# Fitting a minibinder to a histidine kinase

The surface this binder covers runs from an exposed helix, across the edge of a beta sheet, to a hydrophobic pocket with positively charged residues nearby. It belongs to a histidine kinase from Hyphomicrobiales, and the sequence here may be just one domain of that protein.

Target sequence: MPGLLRPEDLKMISLDAETEEYNRERDLKKKKAQQDKELREAFMSRKVAEKALAIDRVNNAIRIAAQNGQHHLQVITFPSSYCSDGGRRINIADPEWPTTLTGFAKDAYEFYDTELRPLGYKLRAEIISFPGGMPGEVAMSLAW

The binder has 63 residues and three helices.

Starting sequence: DEEIERLVRLQFEEYLRTMKESGLSAQQSINSLKFFYGMFSGDVTDELIEEMKKEFEEKEKKQ

Predicted complex (target, then binder):
């Protein structure tokens, strides 16, 4: 027959609840870490599309930005950890910063250097966040 | 492939979140993503980008 809960039973109930909360938090961290890993892998494996298609899509985006009165357009963002030097050259505005690019950022830079730079466009990179005082996200932007 | 599409959708949502935190409007963010994904090697079609835009806009309405 069920009886009244004892104080020691209540302590165990509270411990179980604390354990469940800890496990939920741990599981959320694992899920985020797996998502971050998948995002990095996708970023590293993506390649620039066929030139004609890429030009058409890029032109449409540039046209829209110009129609909105913009003189620049953010191209991509990515964690500074994706750079071979952790974002160091970008952070200090070193002219050699493009050599630190990897994955899709490197391929996007090469597209810019081949197709857009000769037309007079500029490409810039900057660290846009500093979580814990350390470089966070990089933003690459096209300017004209 | 469905696995590639899932990863592209995950990336799209993460990118939109970071652009919003940087102060870009939703329209600016979508246009920047069209530039970005416009350079992919064919895994991301214009149709997929529009589908993801609609999904994002539906999420904004729920909030």
């Amino acid at each position: 027959m069920p009886g009244l809960l004892r104080p020691e039973d209540l302590k165990m109930i509270s411990l179980d609840a604390e354990t469940e909360e800890y496990n939920r938090e741990r599981d959320l961290k694992k899920k985020k870490a797996q998502q971050d890993k998948e995002l990095r892998e996708a970023f590293m494996s993506r390649k620039v599309a066929e030139k004609a298609l890429a030009i058409d899509r890029v032109n449409n985006a540039i046209r829209i930005a110009a129609q909105n009165g913009q003189h620049h357009l953010q191209v991509i963002t990515f964690p500074s950890s994706y750079c071979s030097d952790g974002g160091r050259r970008i952070n200090i505005a070193d002219p050699e910063w493009p050599t630190t690019l990897t994955g899709f950022a490197k391929d996007a830079y090469e597209f810019y250097d081949t197709e857009l730079r000769p037309l007079g466009y500029k490409l810039r990179a900057e660290i846009i966040s500093f979580p814990g005082g350390m470089p966070g996200e990089v933003a690459m932007s096209l300017a004209w | 492939d469905e696995e590639i599409e899932r990863l592209v959708r995950l990336q799209f949502e993460e990118y939109l979140r970071t652009m919003k935190e940087s102060g870009l409007s939703a329209q600016q963010s979508i246009n920047s993503l069209k530039f970005f994904y416009g350079m992919f090697s064919g895994d991301v079609t214009d149709e997929l980008i529009e589908e993801m835009k609609k999904e994002f806009e539906e999420k904004e309405k729920k909030q």

At the outset, the binder's first helix lies along target E38 and L39 and reaches the strand at Q74 to T77. Its second helix sets F35 and M39 into the pocket, whose lining includes target V58, F104 and F111. The following loop meets target R46, K47 and R57.

All structures and outcomes here come from a structure prediction model rather than measurement, and real binding may differ. Each design is made from and compared with the working design, meaning the best so far. Changes are always in the binder.

## The first helix and the loop

What does L7Y/T45V do to the starting design?

Prediction: It is expected to be a weaker binder. Binder L7 rests against target E38, while T45, in the binder's loop, grazes target R57. The variant cannot be placed reliably on the target, so its contacts offer no explanation. Neither change is kept.

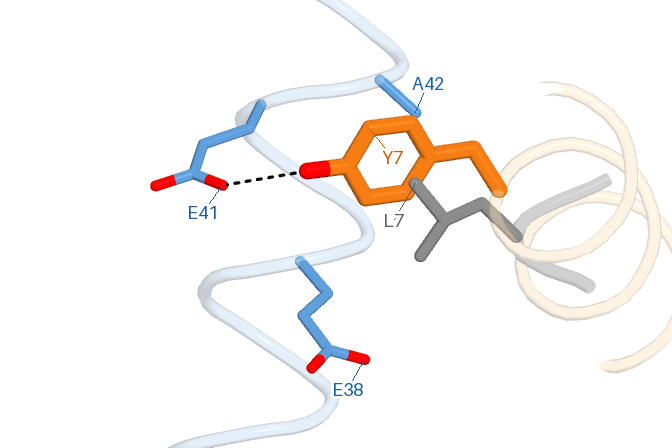
L7Y near target E38, E41 and A42, with the old side chain gray, the new one orange and target residues blue. Each close-up shows one of several predicted models, with close polar atoms joined by dashes; the description keeps to bonds found in a majority of the models.

Does V8A, in the first helix, make a difference?

Prediction: It scores about level with the starting design, which stays. The valine only brushes target R46, and alanine makes no lasting contact, so there seems little to lose.

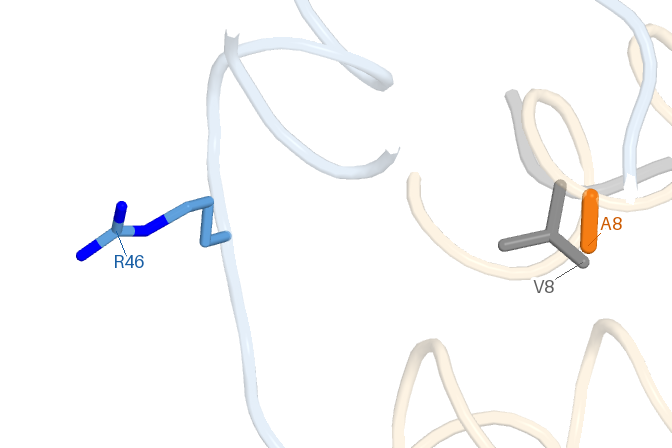
V8A beside target R46.

## The pocket and its rim

How does the second helix respond to K34M/M39L?

Prediction: This is expected to be a much stronger binder, and it becomes the working design. At binder position 39, leucine keeps methionine's backbone hydrogen bond to target A49 and its contact with F104 and F111, while trading A108 for V58. Binder M34 just reaches target A61, where lysine had no steady partner. Farther away, binder R17 gains a salt bridge to target E137, and binder S22 a hydrogen bond to target Q74. A branched, less flexible leucine may suit the pocket, though the two changes cannot be separated here.

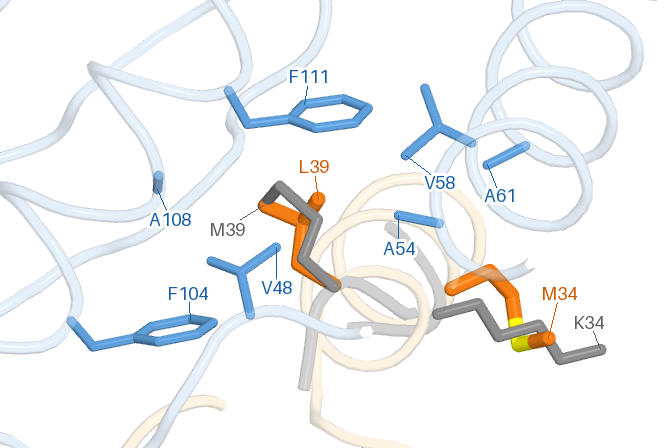
K34M/M39L among target V58, A61, F104 and F111.

What follows from L10F/F40D?

Prediction: The pair scores far below the working design and is dropped. Binder L10 lies against target Q35 and L39, and binder F40 against target R46 and F104. No dependable pose emerges for the variant. Aspartate cannot replace a ring's hydrophobic surface, even near positive charges, but extra bulk at position 10 could also be responsible.

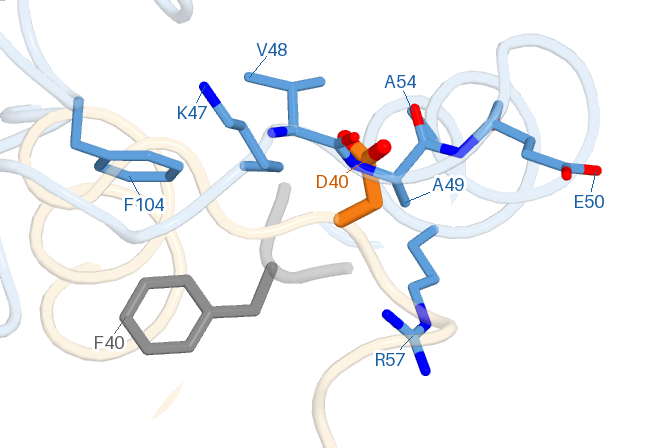
F40D laid onto the earlier design's pose, near target K47, R57 and F104.

## The strand edge and the exposed helix

What about L24M, in the loop after the first helix?

Prediction: Expected binding is essentially unchanged, and leucine stays. Either hydrophobic side chain leans on target Q74. Some polar links disappear, including binder R17's salt bridge, without an evident cost.

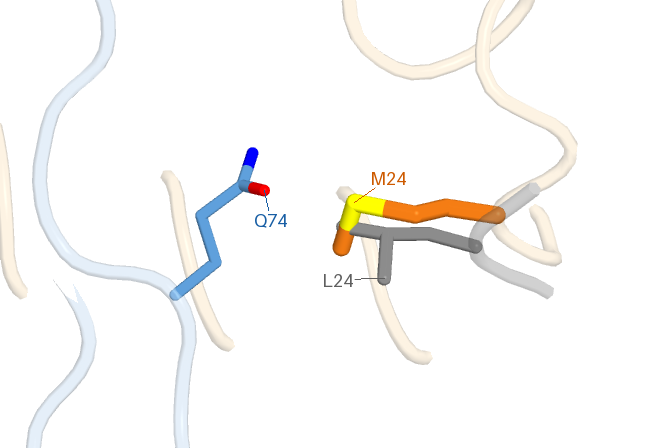
L24M next to target Q74.

How does L7Q/Q11I fare?

Prediction: It scores below the working design and is set aside. Binder I11 retains glutamine's contact with target L39 and adds A42, but binder Q7 loses leucine's faint touch on target E38. Binder S22 and L24 also let go of target Q74, and the bridge to target E137 opens. Added hydrophobic contact in one spot need not improve the whole interface.

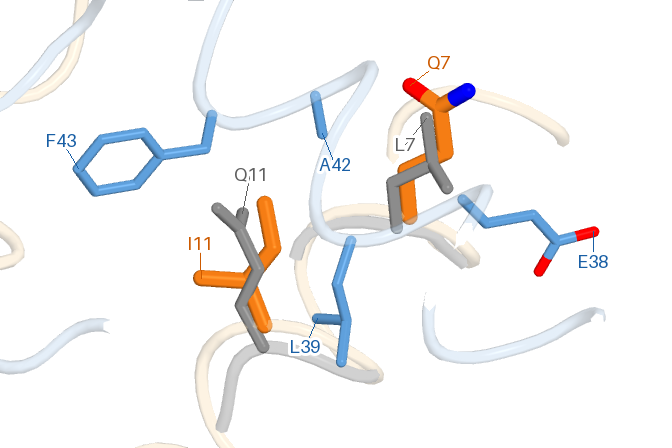
L7Q/Q11I facing target E38, L39 and A42.

And Q11M/S32I?

Prediction: Modelled binding is much weaker, so neither change carries forward. In the working design, binder Q11 meets target L39, and the small S32 on the second helix hydrogen-bonds to the backbone of target Q74. Isoleucine has no hydroxyl and might crowd that strand. This remains a guess, since both positions change and the variant's placement is uncertain.

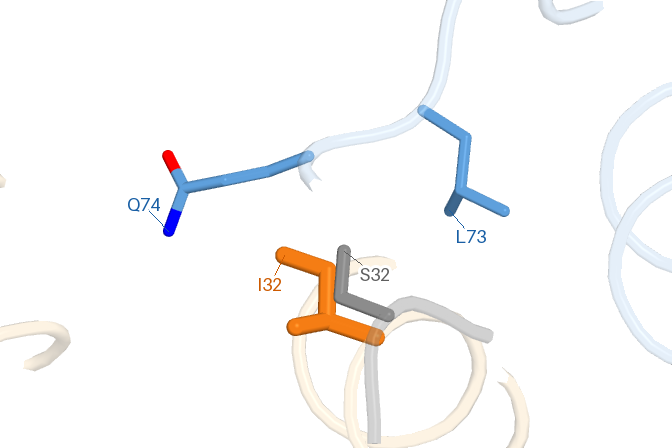
S32I beside target L73 and Q74.

## Between the pocket and the strand

Does F36M/V44I shift the balance?

Prediction: It scores about the same, leaving the working design in place. Binder M36 keeps phenylalanine's contact with target I76 but loses F104. In the loop, binder I44 preserves the backbone hydrogen bond to target R57 and adds contact with R46. The loss and gain may offset each other, or both may be minor.

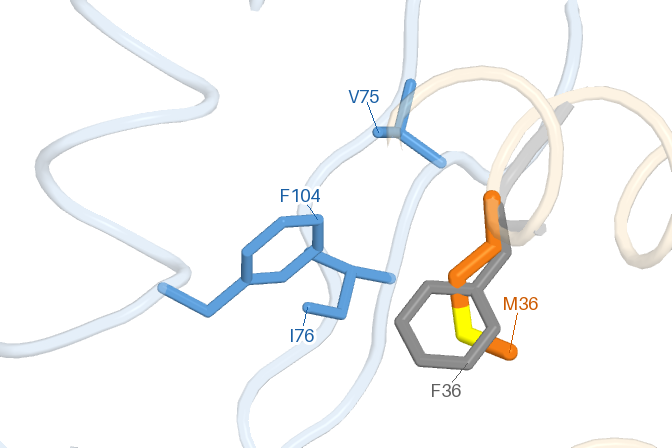
F36M near target V75, I76 and F104.

Where does S22Y/L39F land?

Prediction: It scores far below the working design and is discarded. Binder Y22 exchanges serine's hydrogen bond to target Q74 for one to E126, and rests on target I128. Binder F39 still meets target V58 and F111 but loses F104, and the first helix loses polar links to target T77 and E137. Either large ring could be nudging the binder out of position.

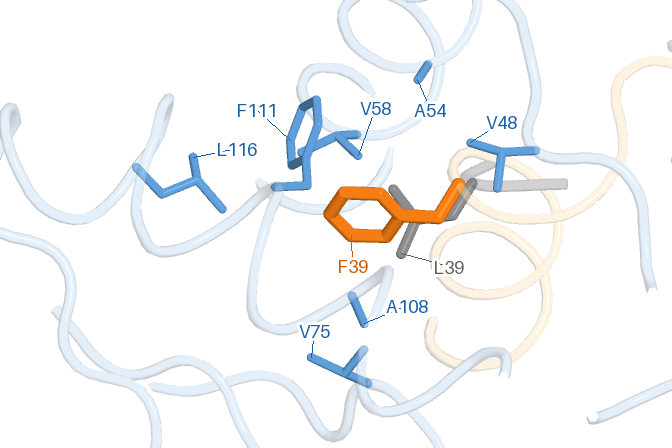
L39F among target V58, A108, F111 and L116.

What happens with L24Q/G38P?

Prediction: A much weaker binder is expected, and the working design stands. Binder Q24 only skims target Q74, where leucine sat firmly. Proline presses on target R57, which glycine hardly reached, but it also lacks a backbone NH and may distort the end of the second helix, just before binder L39. Its share of the loss is unknown.

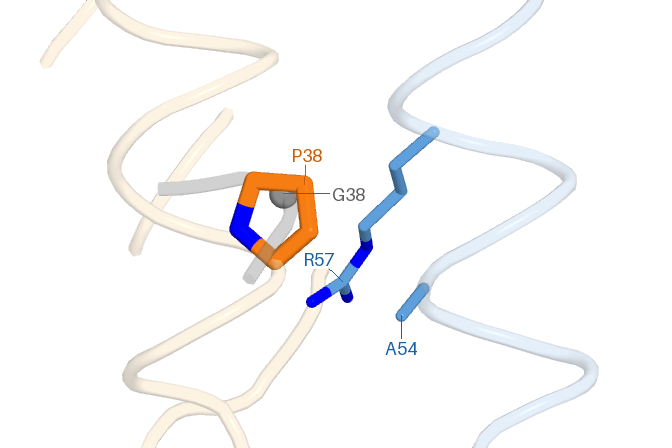
G38P next to target A54 and R57.

What comes of L7I/S22Q, toward opposite ends of the first helix?

Prediction: Computed binding is stronger, making this the working design. Binder I7 settles against target E38, which leucine only grazed. Binder Q22 keeps the hydrogen bond to target Q74 and also reaches I128. Glutamine's length plausibly lets it do both jobs, though either change could supply the gain.

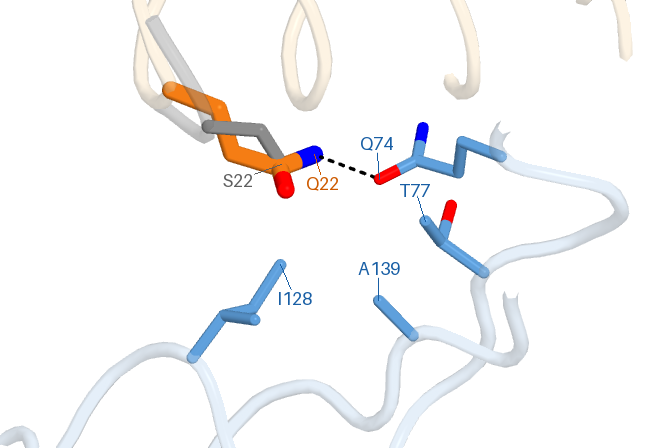
S22Q with target Q74, T77 and I128.

How does Q22S/L39M, which restores two starting residues, compare?

Prediction: It scores below the working design, so Q22 and L39 stay in the binder. Serine now makes only glancing contact with target Q74 and I128. Methionine holds on to target F104, A108 and F111 but misses V58. This fits a benefit from glutamine's reach, leucine's shape or both.

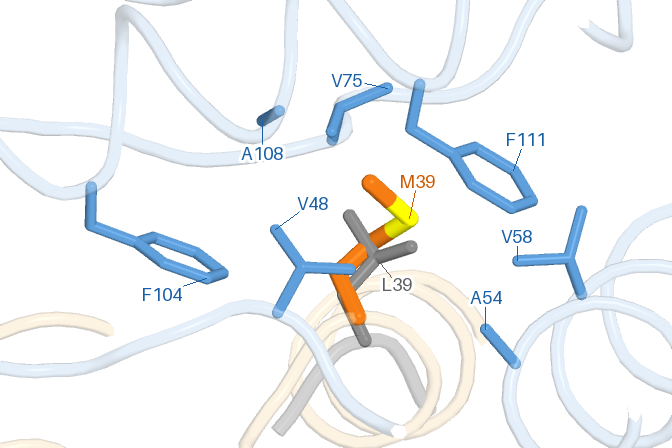
L39M among target V58, F104, A108 and F111.

Does adding a negative charge with Q28E matter?

Prediction: Expected binding is much the same, and the change is not adopted. Glutamine and glutamate alike scarcely reach target Q70, suggesting that this second-helix position is peripheral.

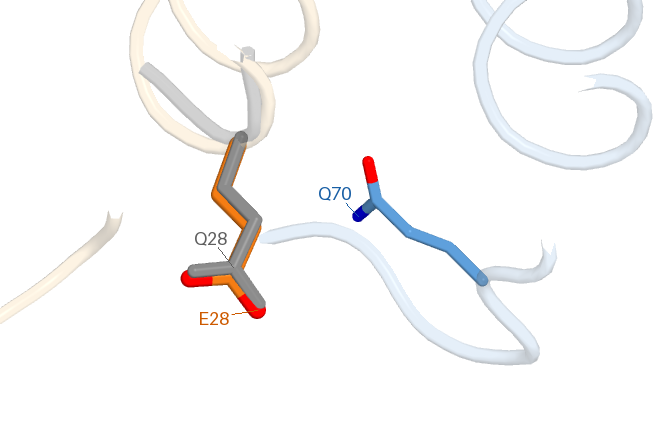
Q28E near target Q70.

## The middle of the first helix

What is the effect of E14Y/F36Y?

Prediction: The pair scores above the working design and replaces it. Binder E14 forms a salt bridge with target K32, but also sits near the like-charged target E137. Tyrosine gives up that bridge, hydrogen-bonds to target E137 and extends the contact with target L39 to F78 and P79. Binder Y36 touches target I76 and F104 just as phenylalanine does. The contacts point toward position 14 without proving it responsible.

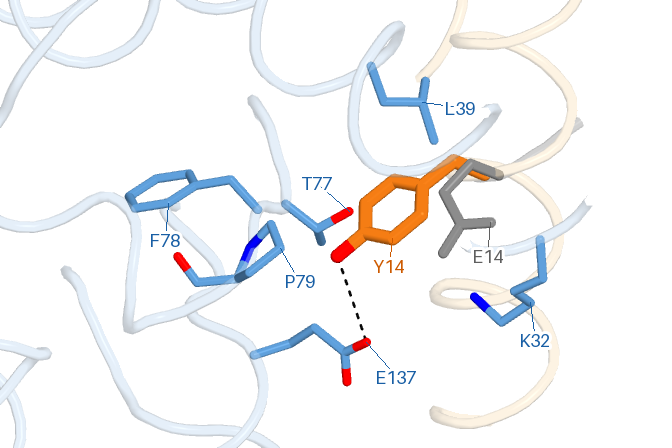
E14Y surrounded by target K32, L39, F78, P79 and E137.

What does Y15Q do next door?

Prediction: It is expected to be a stronger binder and becomes the working design. Tyrosine lies along the target strand, hydrogen-bonding to the backbone of Q74, V75 and I76. Glutamine stays against target I76 but bonds to both the backbone and side chain of T77. Its slimmer amide, able to donate and accept hydrogen bonds, may match this edge better.

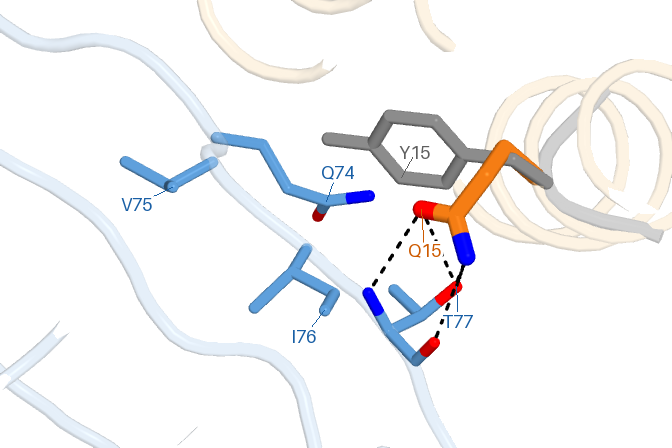
Y15Q along target Q74, V75, I76 and T77.

And how does Y14L fare?

Prediction: Modelled binding is far weaker, so tyrosine stays. Leucine retains target L39 but loses F78, P79 and the hydrogen bond to E137. Binder R17 and T18 also lose their polar links to target E137 and T77. Since this change comes alone, it suggests that position 14 needs more than hydrophobicity, probably tyrosine's ring, its hydroxyl or both.

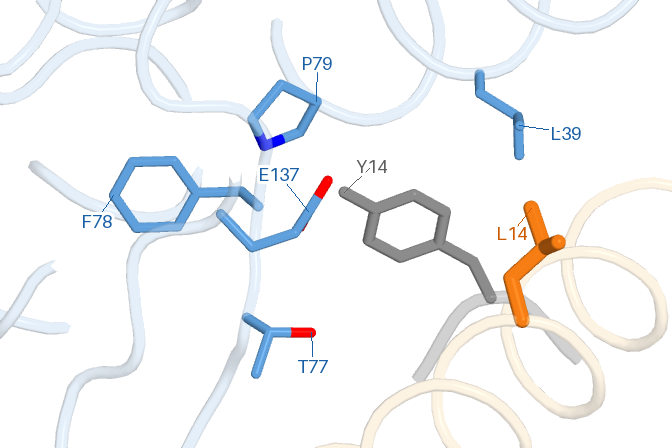
Y14L near target L39, F78, P79 and E137.

## The whole interface

The best design carries L7I/E14Y/Y15Q/S22Q/K34M/F36Y/M39L. Its predicted binding is much stronger than the starting design's, and its interface is modelled with confidence.

Final sequence: DEEIERIVRLQFEYQLRTMKEQGLSAQQSINSLMFYYGLFSGDVTDELIEEMKKEFEEKEKKQ

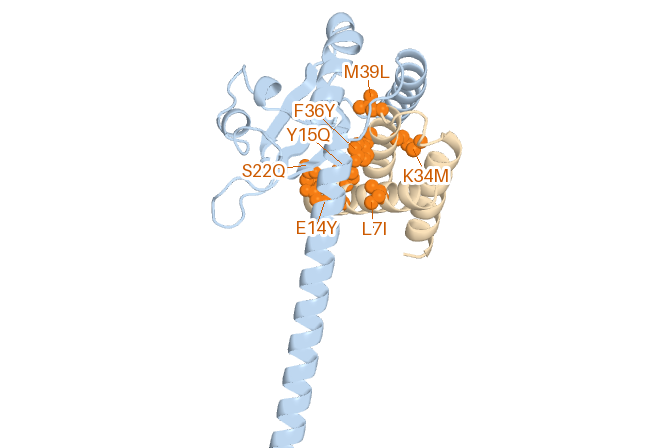
The final complex, with the target pale blue, the binder pale orange and side chains that differ from the start as orange spheres.

In the pocket, the predictions favor hydrophobic side chains of fitting size: binder F35, never varied here, and a leucine at 39 that reaches target V58 and F104, with binder F40 at the rim. Nearby, binder D43 and D46, also unvaried, pair with target R46 and R57.

Along the strand, the clearest preferences are tyrosine at binder position 14, spanning target F78, P79 and E137, and glutamine at 15, bonding to target T77. Binder Q22 and S32, both bonding to target Q74, have support only from paired changes, as does binder I7 against target E38.

The predictions argue against leucine at 14. Less certainly, because each came with another change, they also discourage bulky residues at 22 and 32, proline at 38, an aromatic ring at 39 and aspartate at 40.